# Side-chain changes in a minibinder against an alphaproteobacterial NUDIX hydrolase

The starting design was a 93-residue minibinder that faced its target, a NUDIX hydrolase from Alphaproteobacteria, with two helices and the loop between them. All structures and binding outcomes described here were computed, and none was measured.

Target: MVNRLSLGDSDGDQRQEDESIAKQQSKSGTVRVQYGALPYRRNEAGEVEVLLLTSRTRRRWIIPKGWPIKGLKPAKSAAREAFEEAGVRGVISGKPLGRFTYNKLLDEDGRAVICEVTVFSLTVKRQLKVWPEVEQRETRWVAASEAGALTDEDGLRPILEAFSVKMEAKRKLVPKQRAEEAKVSE

Starting binder: HKLTPEEKKAKDKFEFKVYKMILKNLGEELGEVTEGKLDLEKDEYKALKNLLKRIYKAVGDLSEKNRKELRGMVNSNMKIVDKYIKKEEAKEQ

The predicted pose of the binder on its target:
């Protein structure tokens, strides 16, 4: 007889939890708050890579993000989500890179809420081999310059593109690299 | 819903490999914690504990031999995680 394999039970549990959290946060109206982390590192050539991961249900390329965590400031909440979803640890900036919105489907009735995600950069010191959601999501390190084209979130794309430009400009301001570039320019 | 004997045997072999690799890698990382090379926060240990609980439940439908081996590995990792949760709780006094 046919197997009835379908979505995992974690997707069903997440939907109900999402609805409860969204209702608590919607006291002022229609927009819900989330915090996200943009994990980044530099490779051996000094190039910036960022981490993208798949969403659980639709397998869209996004960054780690989630609802505010009780007792944590916004940036720390984003860092916790990055640990739980992608196993990354490091230093989170308290200064936002930007914000984007997306529509989050809550249930089968077609209800959706607009979520506004505030994004913080996370300088990654280490990615663990095993983390809480290791079996639930695919993670991928990609060049920062390519991440905008890979993400499935239109609102995230400008943030990724601006971040790539900003980090390349910072690389050129490092004194050692400026000295070496001046030698080559002869 | 009902797997053939061959399908059940293949599923058992595959899941055993996957869970064993996860538990081995976690054991190596917890070894780094005990060596002082990795320092996690209490809530991070608690999140890893929840992963271990989920694995313990998930392997329940495997063959007896594979289930016992994987649950032994879960228990070994859990012992370390519980030790460090208690250590972090003591720091909060």
């Amino acid at each position: 007889m046919v197997n009835r394999l379908s979505l995992g039970d974690s997707d069903g549990d997440q939907r109900q939890e999402d609805e409860s959290i969204a209702k608590q946060q919607s006291k002022s109206g229609t927009v819900r708050v989330q915090y996200g982390a943009l994990p980044y590192r530099r490779n051996e050539a000094g190039e910036v890579e960022v981490l993208l991961l798949t969403s659980r249900t639709r397998r869209r390329w996004i960054i780690p993000k989630g609802w505010p965590i009780k007792g944590l400031k916004p940036a720390k909440s984003a860092a916790r989500e990055a640990f739980e979803e992608a196993g990354v640890r490091g230093v989170i900036s308290g200064k936002p890179l930007g914000r984007f919105t997306y529509n989050k489907l809550l249930d089968e009735d077609g209800r959706a809420v607009i979520c506004e995600v505030t994004v913080f950069s996370l300088t990654v010191k280490r990615q663990l081999k095993v983390w809480p959601e290791v079996e639930q999501r695919e993670t991928r390190w990609v060049a920062a310059s390519e991440a905008g084209a890979l993400t499935d979130e239109d609102g995230l794309r400008p943030i990724l593109e601006a971040f790539s430009v900003k980090m390349e400009a910072k690389r050129k301001l490092v004194p050692k690299q400026r000295a070496e570039e001046a030698k080559v320019s002869e | 819903h009902k797997l053939t004997p061959e399908e059940k045997k293949a599923k058992d072999k595959f899941e055993f490999k996957v869970y064993k690799m996860i538990l081995k890698n976690l054991g190596e990382e917890l070894g780094e914690v005990t060596e002082g090379k990795l320092d996690l926060e209490k809530d991070e240990y608690k999140a890893l504990k929840n992963l271990l609980k989920r694995i313990y439940k998930a392997v329940g439908d495997l063959s007896e031999k594979n289930r016992k081996e994987l649950r032994g590995m879960v228990n070994s990792n859990m012992k370390i995680v519980d030790k460090y949760i208690k250590k972090e709780e003591a720091k909060e006094q």

The binder's first helix lay along the target loop from L128 to P132 and reached the strand residue R126. The connecting loop crossed target R89, and the second helix met target R80, F83, W131, P132 and E135. Each candidate was built on, and compared with, the best design up to that point, called the baseline.

## 1. L51A

L51, in the binder's second helix, rested against target P132. Shortening it to alanine sharply decreased predicted affinity, and the baseline was kept. No reliable bound arrangement emerged. Alanine is probably too small to cover the nonpolar proline ring as leucine did.

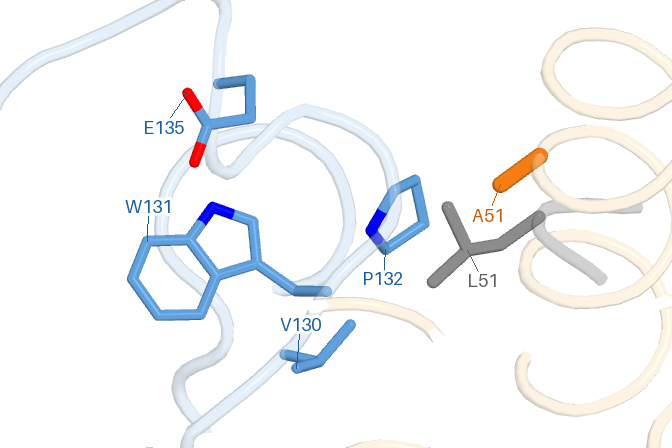
L51A near target V130, W131, P132 and E135, with the old side chain gray, the new one orange and target residues blue. In every panel, a dashed line is a polar contact in that particular model; the text goes by what most predictions agree on, which may be fewer bonds.

## 2. E29N

E29, in the first helix, lay against target L128 and K129 and hydrogen-bonded to the backbone of K129 and V130. Predicted binding after E29N was reduced, and the change was dropped. N29 retained only the bond to V130. A neutral amide may hold this stretch of backbone less well than a carboxylate, which accepts hydrogen bonds through both oxygens.

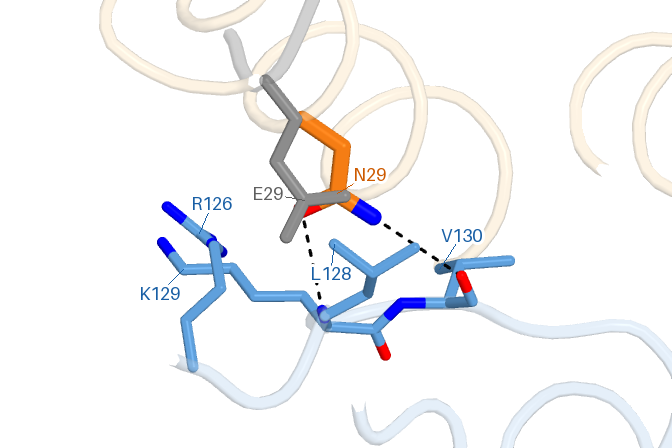
E29N beside target R126, L128, K129 and V130.

## 3. N25R

N25, one helical turn earlier, leaned on target K129. Arginine here strengthened modelled binding, and the candidate became the baseline. R25 itself only grazed target V130, but binder E29 gained a salt bridge to target R126. Binder A47 shifted from target P132 to F83, and binder L48 left target W131. The benefit may therefore have come from a resettling of the interface more than from any direct arginine contact.

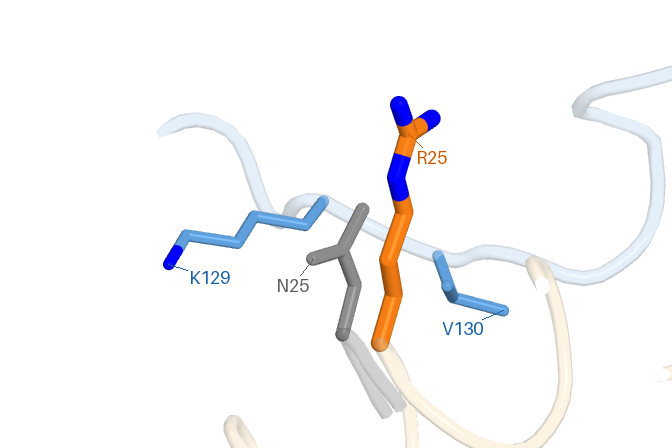
N25R with target K129 and V130.

## 4. L38E

L38, in the connecting loop, nestled against target R126 and L128. The predicted interaction suffered badly with the L38E variant, which was discarded. E38 touched R126 without forming a salt bridge and lost L128. Binder E32 gained a bridge to target K129, but binder E29 lost its bond to target V130, and binder E41 its bridge to target K76. Despite the nearby arginine, this site appeared to need a hydrophobic partner for L128.

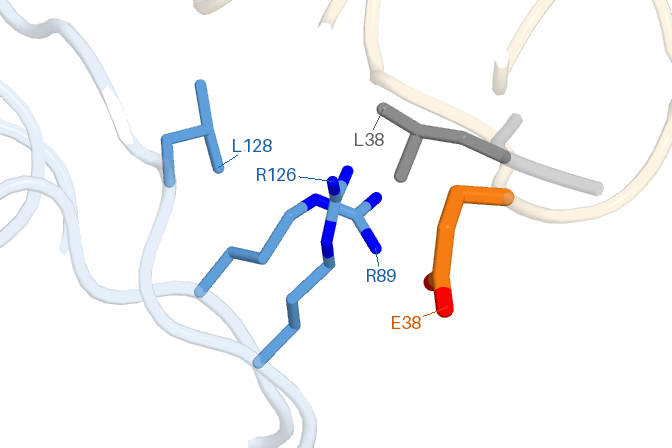
L38E among target R89, R126 and L128.

## 5. E32M+E44Q

E32, in the first helix, formed a salt bridge with target R126, while E44, in the second, bridged to target R89 and lay against it and F83. In the model, the paired changes seemed highly unfavorable to binding, and neither was retained. The binder could not be placed with confidence. Removing the charge partners of both arginines is a plausible cause, although the share of each change is unknown.

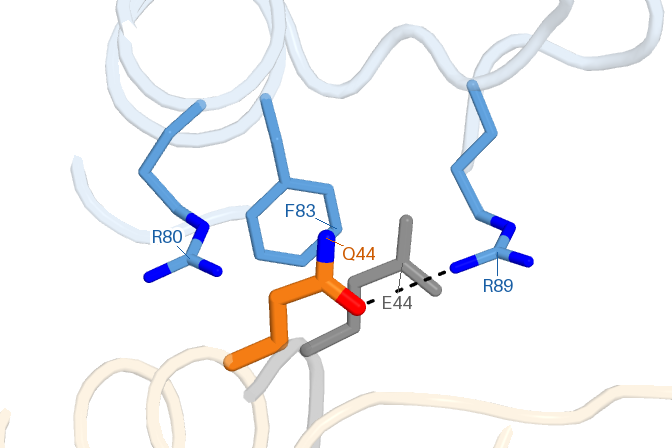
E44Q near target R80, F83 and R89.

## 6. L51E

This candidate put glutamate in place of L51, the binder's contact with target P132. The predicted binding outlook was strongly negative, so leucine stayed. Again no dependable complex was obtained. Glutamate has more reach than alanine, but burying its charge against proline would be costly. Together, the two variants suggested a need for both bulk and nonpolar character.

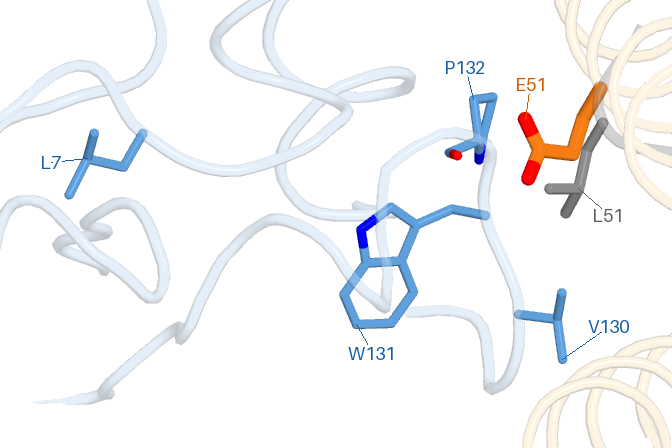
L51E with target L7, V130, W131 and P132.

## 7. F14N

F14, in the first helix, touched V2 and N3 at the target's N-terminus. The F14N change did not appreciably alter predicted affinity and was not adopted. N14 had no persistent contact with the target, which implied that the aromatic ring had contributed little, perhaps because chain ends tend to be mobile.

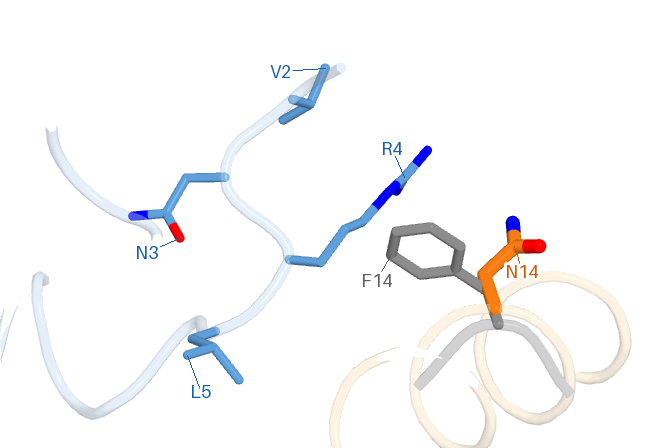
F14N alongside target V2, N3, R4 and L5.

## 8. L40V

L40, in the connecting loop, sat against target R89. Computed binding after L40V was greatly reduced, and the baseline stood. The model gave no trustworthy placement for this variant. Valine is also hydrophobic, but it is shorter and branches next to the backbone, so it may have failed to reach the arginine or disturbed the loop's shape.

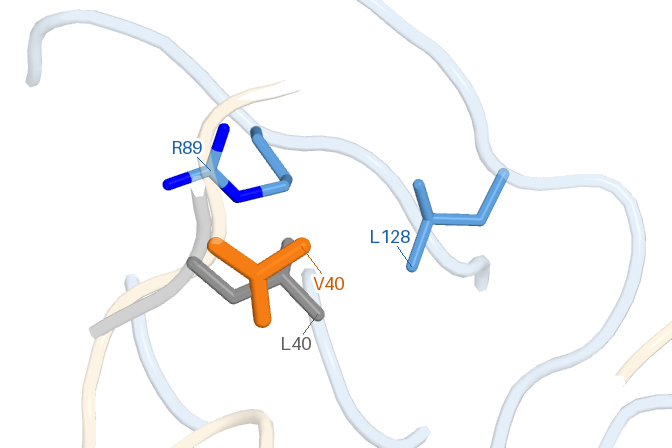
L40V laid onto the earlier design's pose, with target R89 and L128.

## 9. E7Y

E7, early in the first helix, had no lasting contact with the target. Tyrosine at this position weakened predicted binding and was rejected. Y7 also stayed clear of the target, so the contacts did not explain the decline.

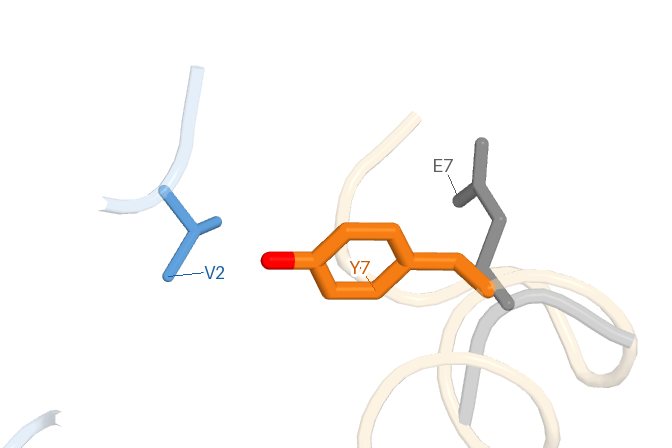
E7Y shown with target V2.

## 10. E28I

E28, in the first helix, only brushed target K129. The modelled interaction suffered heavily with E28I, and glutamate was kept. I28 made no stable contact, binder E29 lost its salt bridge to target R126, and binder L48 gained contact with target F83. An acid near this basic patch may help even without a close pairing, though the contacts hardly accounted for so large a loss.

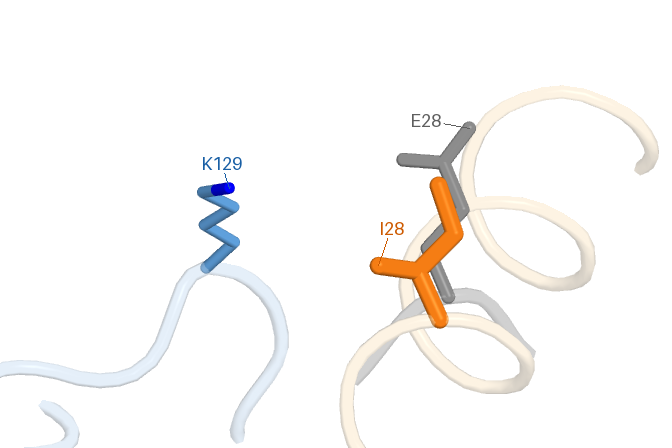
E28I near target K129.

## 11. I22Y

I22, in the first helix, lay against target V130 and E135. Tyrosine seemed largely inconsequential for predicted binding, and the baseline remained. Y22 kept both contacts and added target L5 and V134, while binder R25, L48 and L51 picked up target K129, F83 and W131, respectively. The site evidently had room for a ring, but broader contact brought no clear advantage.

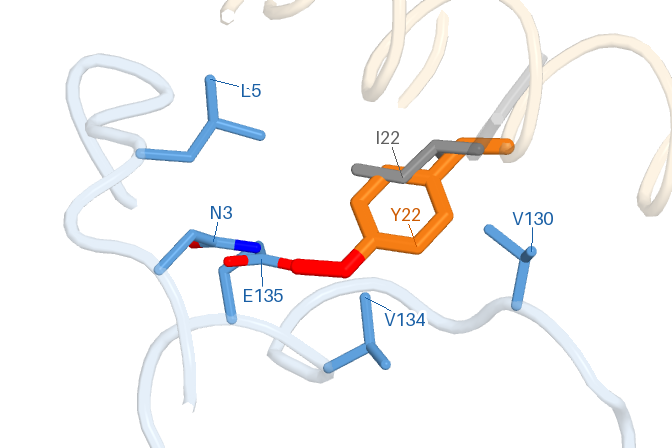
I22Y surrounded by target N3, L5, V130, V134 and E135.

## 12. E41D+R54K

E41, in the connecting loop, formed a salt bridge with target K76, and R54, in the second helix, hydrogen-bonded to the backbone of target P132. The computed binding outlook for the pair was negative, and both changes were set aside. D41 only skimmed target R89, K54 only skimmed target L7 and S10, and binder A47 lost target F83. Both charges were preserved, so altered reach or geometry was the likelier cause, at either position or both.

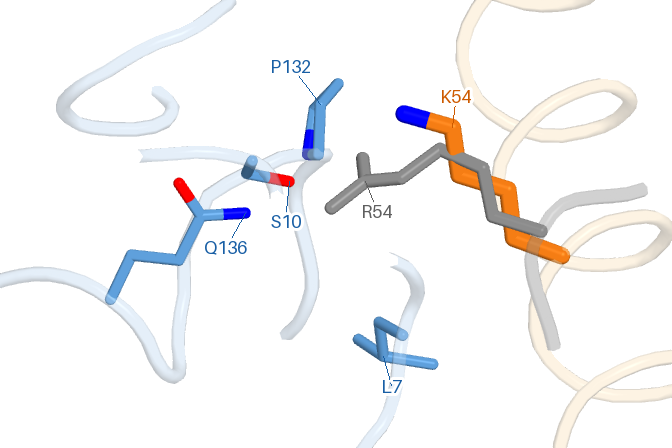
R54K with target L7, S10, P132 and Q136.

## 13. F14I+L40I

Isoleucine replaced both F14, which touched target V2 and N3, and the loop residue L40, which rested on target R89. Together the changes greatly decreased predicted affinity, and neither was carried forward. The binding mode was left unresolved. Suspicion fell on L40I, since position 14 had tolerated asparagine and isoleucine branches near the backbone as valine does, but this candidate did not isolate it.

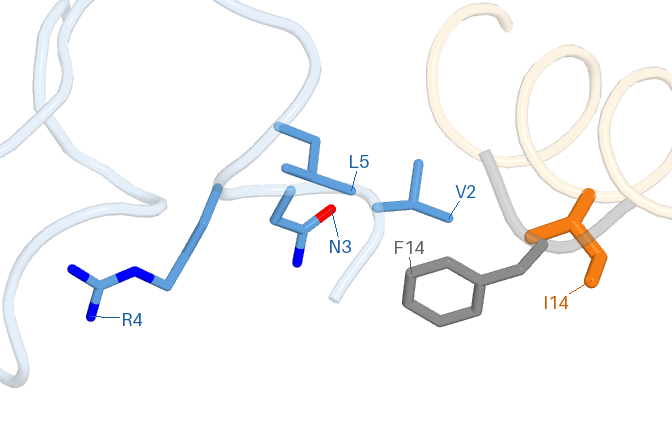
F14I beside target V2, N3, R4 and L5.

## 14. R54I

Here R54, the binder's hydrogen-bond donor to the backbone of target P132, was changed alone. Predicted binding after R54I was severely reduced, and arginine was retained. No credible complex formed in the model. An isoleucine side chain cannot donate a hydrogen bond, and lysine had also failed to keep this one, which suggested that arginine's long reach and guanidinium group mattered.

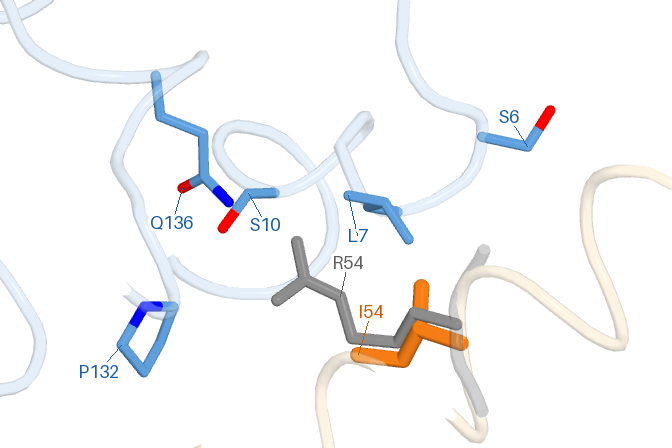
R54I among target S6, L7, S10, P132 and Q136.

## 15. I22L+E29D

In the first helix, I22 contacted target V130 and E135, while E29 bridged to target R126, lay against L128 and K129, and bonded to the backbone of K129 and V130. The two changes strengthened modelled binding, and both entered the baseline. L22 kept only E135, and binder R25 gained contact with target K129. D29 lost the salt bridge but, unlike asparagine earlier, preserved the packing and backbone bonds, suggesting that charge mattered more than length. Leucine also suits helices better than isoleucine, so neither change could be credited alone.

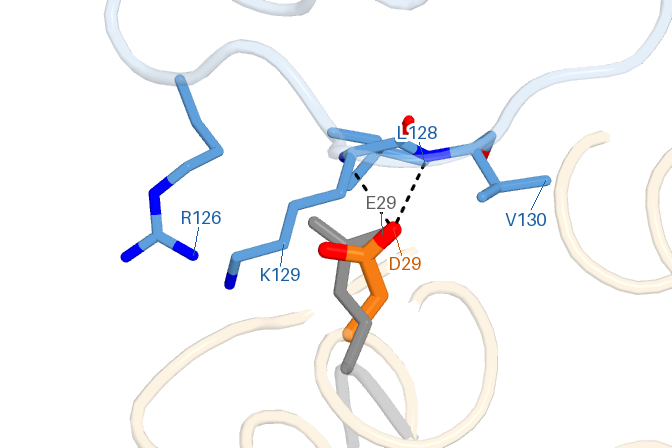
E29D against target R126, L128, K129 and V130.

## 16. I55L

I55, in the second helix, touched target L7. The predicted interaction was essentially unaffected by I55L, and the change was not kept. L55 held the same contact, and binder D29 gained a salt bridge to target R126 without evident benefit. Either isomer apparently supplied enough nonpolar surface for L7.

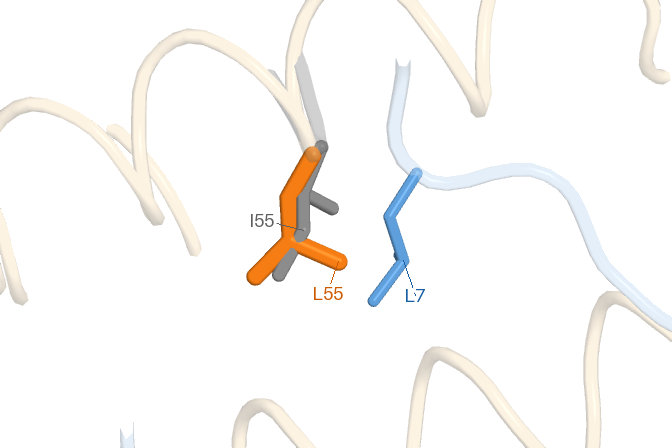
I55L next to target L7.

## 17. D43W

D43, in the second helix, lay against target R80 and formed a salt bridge with it. Tryptophan seemed favorable to predicted binding, and this candidate became the baseline. W43 spanned target R80 and F83. Binder D29 gained a bridge to target R126, while binder E41 lost its bridge to target K76. An indole can pack against both an arginine and an aromatic ring, which probably outweighed the exposed ion pairs given up.

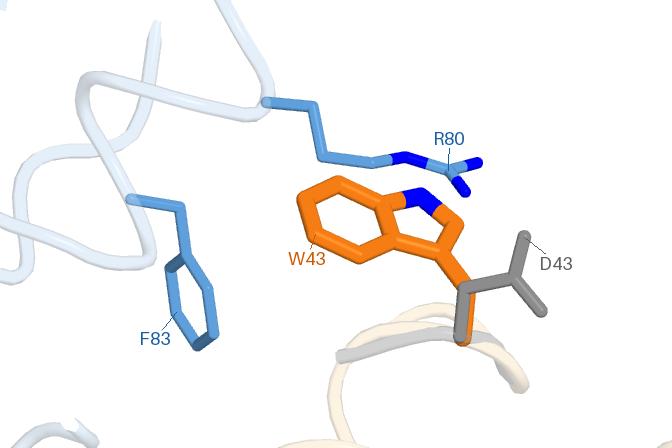
D43W with target R80 and F83.

## The resulting design

The best design carried I22L+N25R+E29D+D43W. It was predicted to bind far better than the starting design, and its interface was modelled with confidence.

Final binder: HKLTPEEKKAKDKFEFKVYKMLLKRLGEDLGEVTEGKLDLEKWEYKALKNLLKRIYKAVGDLSEKNRKELRGMVNSNMKIVDKYIKKEEAKEQ

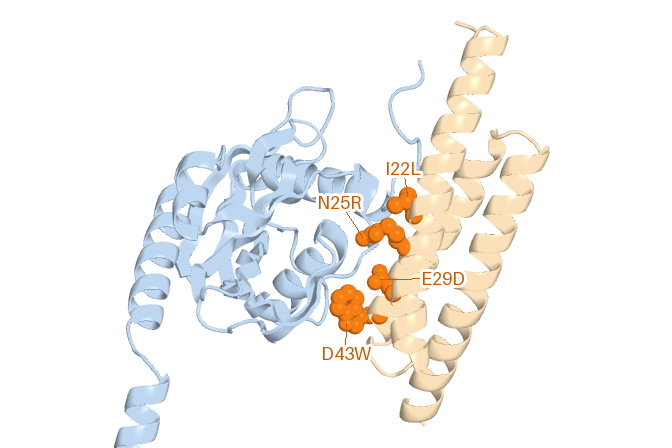
The whole final complex, with the target pale blue, the binder pale orange and side chains that differ from the start as orange spheres.

## What the target asks of a binder

The predictions favored a binder that held the target's L128–P132 loop with both polar and nonpolar groups: a carboxylate at binder position 29 for the backbone of K129 and V130, arginine at 54 for the backbone of P132, and leucines at 38 and 51 for L128 and P132. Leucine at 40 suited target R89, and tryptophan at 43 suited target R80 and F83. Near target K129, the model preferred glutamate at 28 and arginine at 25, possibly for indirect reasons. The glutamates at 32 and 44, partners of target R126 and R89, appeared worth keeping, though they were only tested together.

Binder positions 14, 22 and 55 tolerated some variation. Elsewhere, the predictions argued against shrinking the leucines at 40 and 51, putting an acid at 38 or 51, neutralizing 28 or 29, or giving up the hydrogen bond from 54. Neither added contacts nor chemical similarity was a dependable guide to predicted affinity.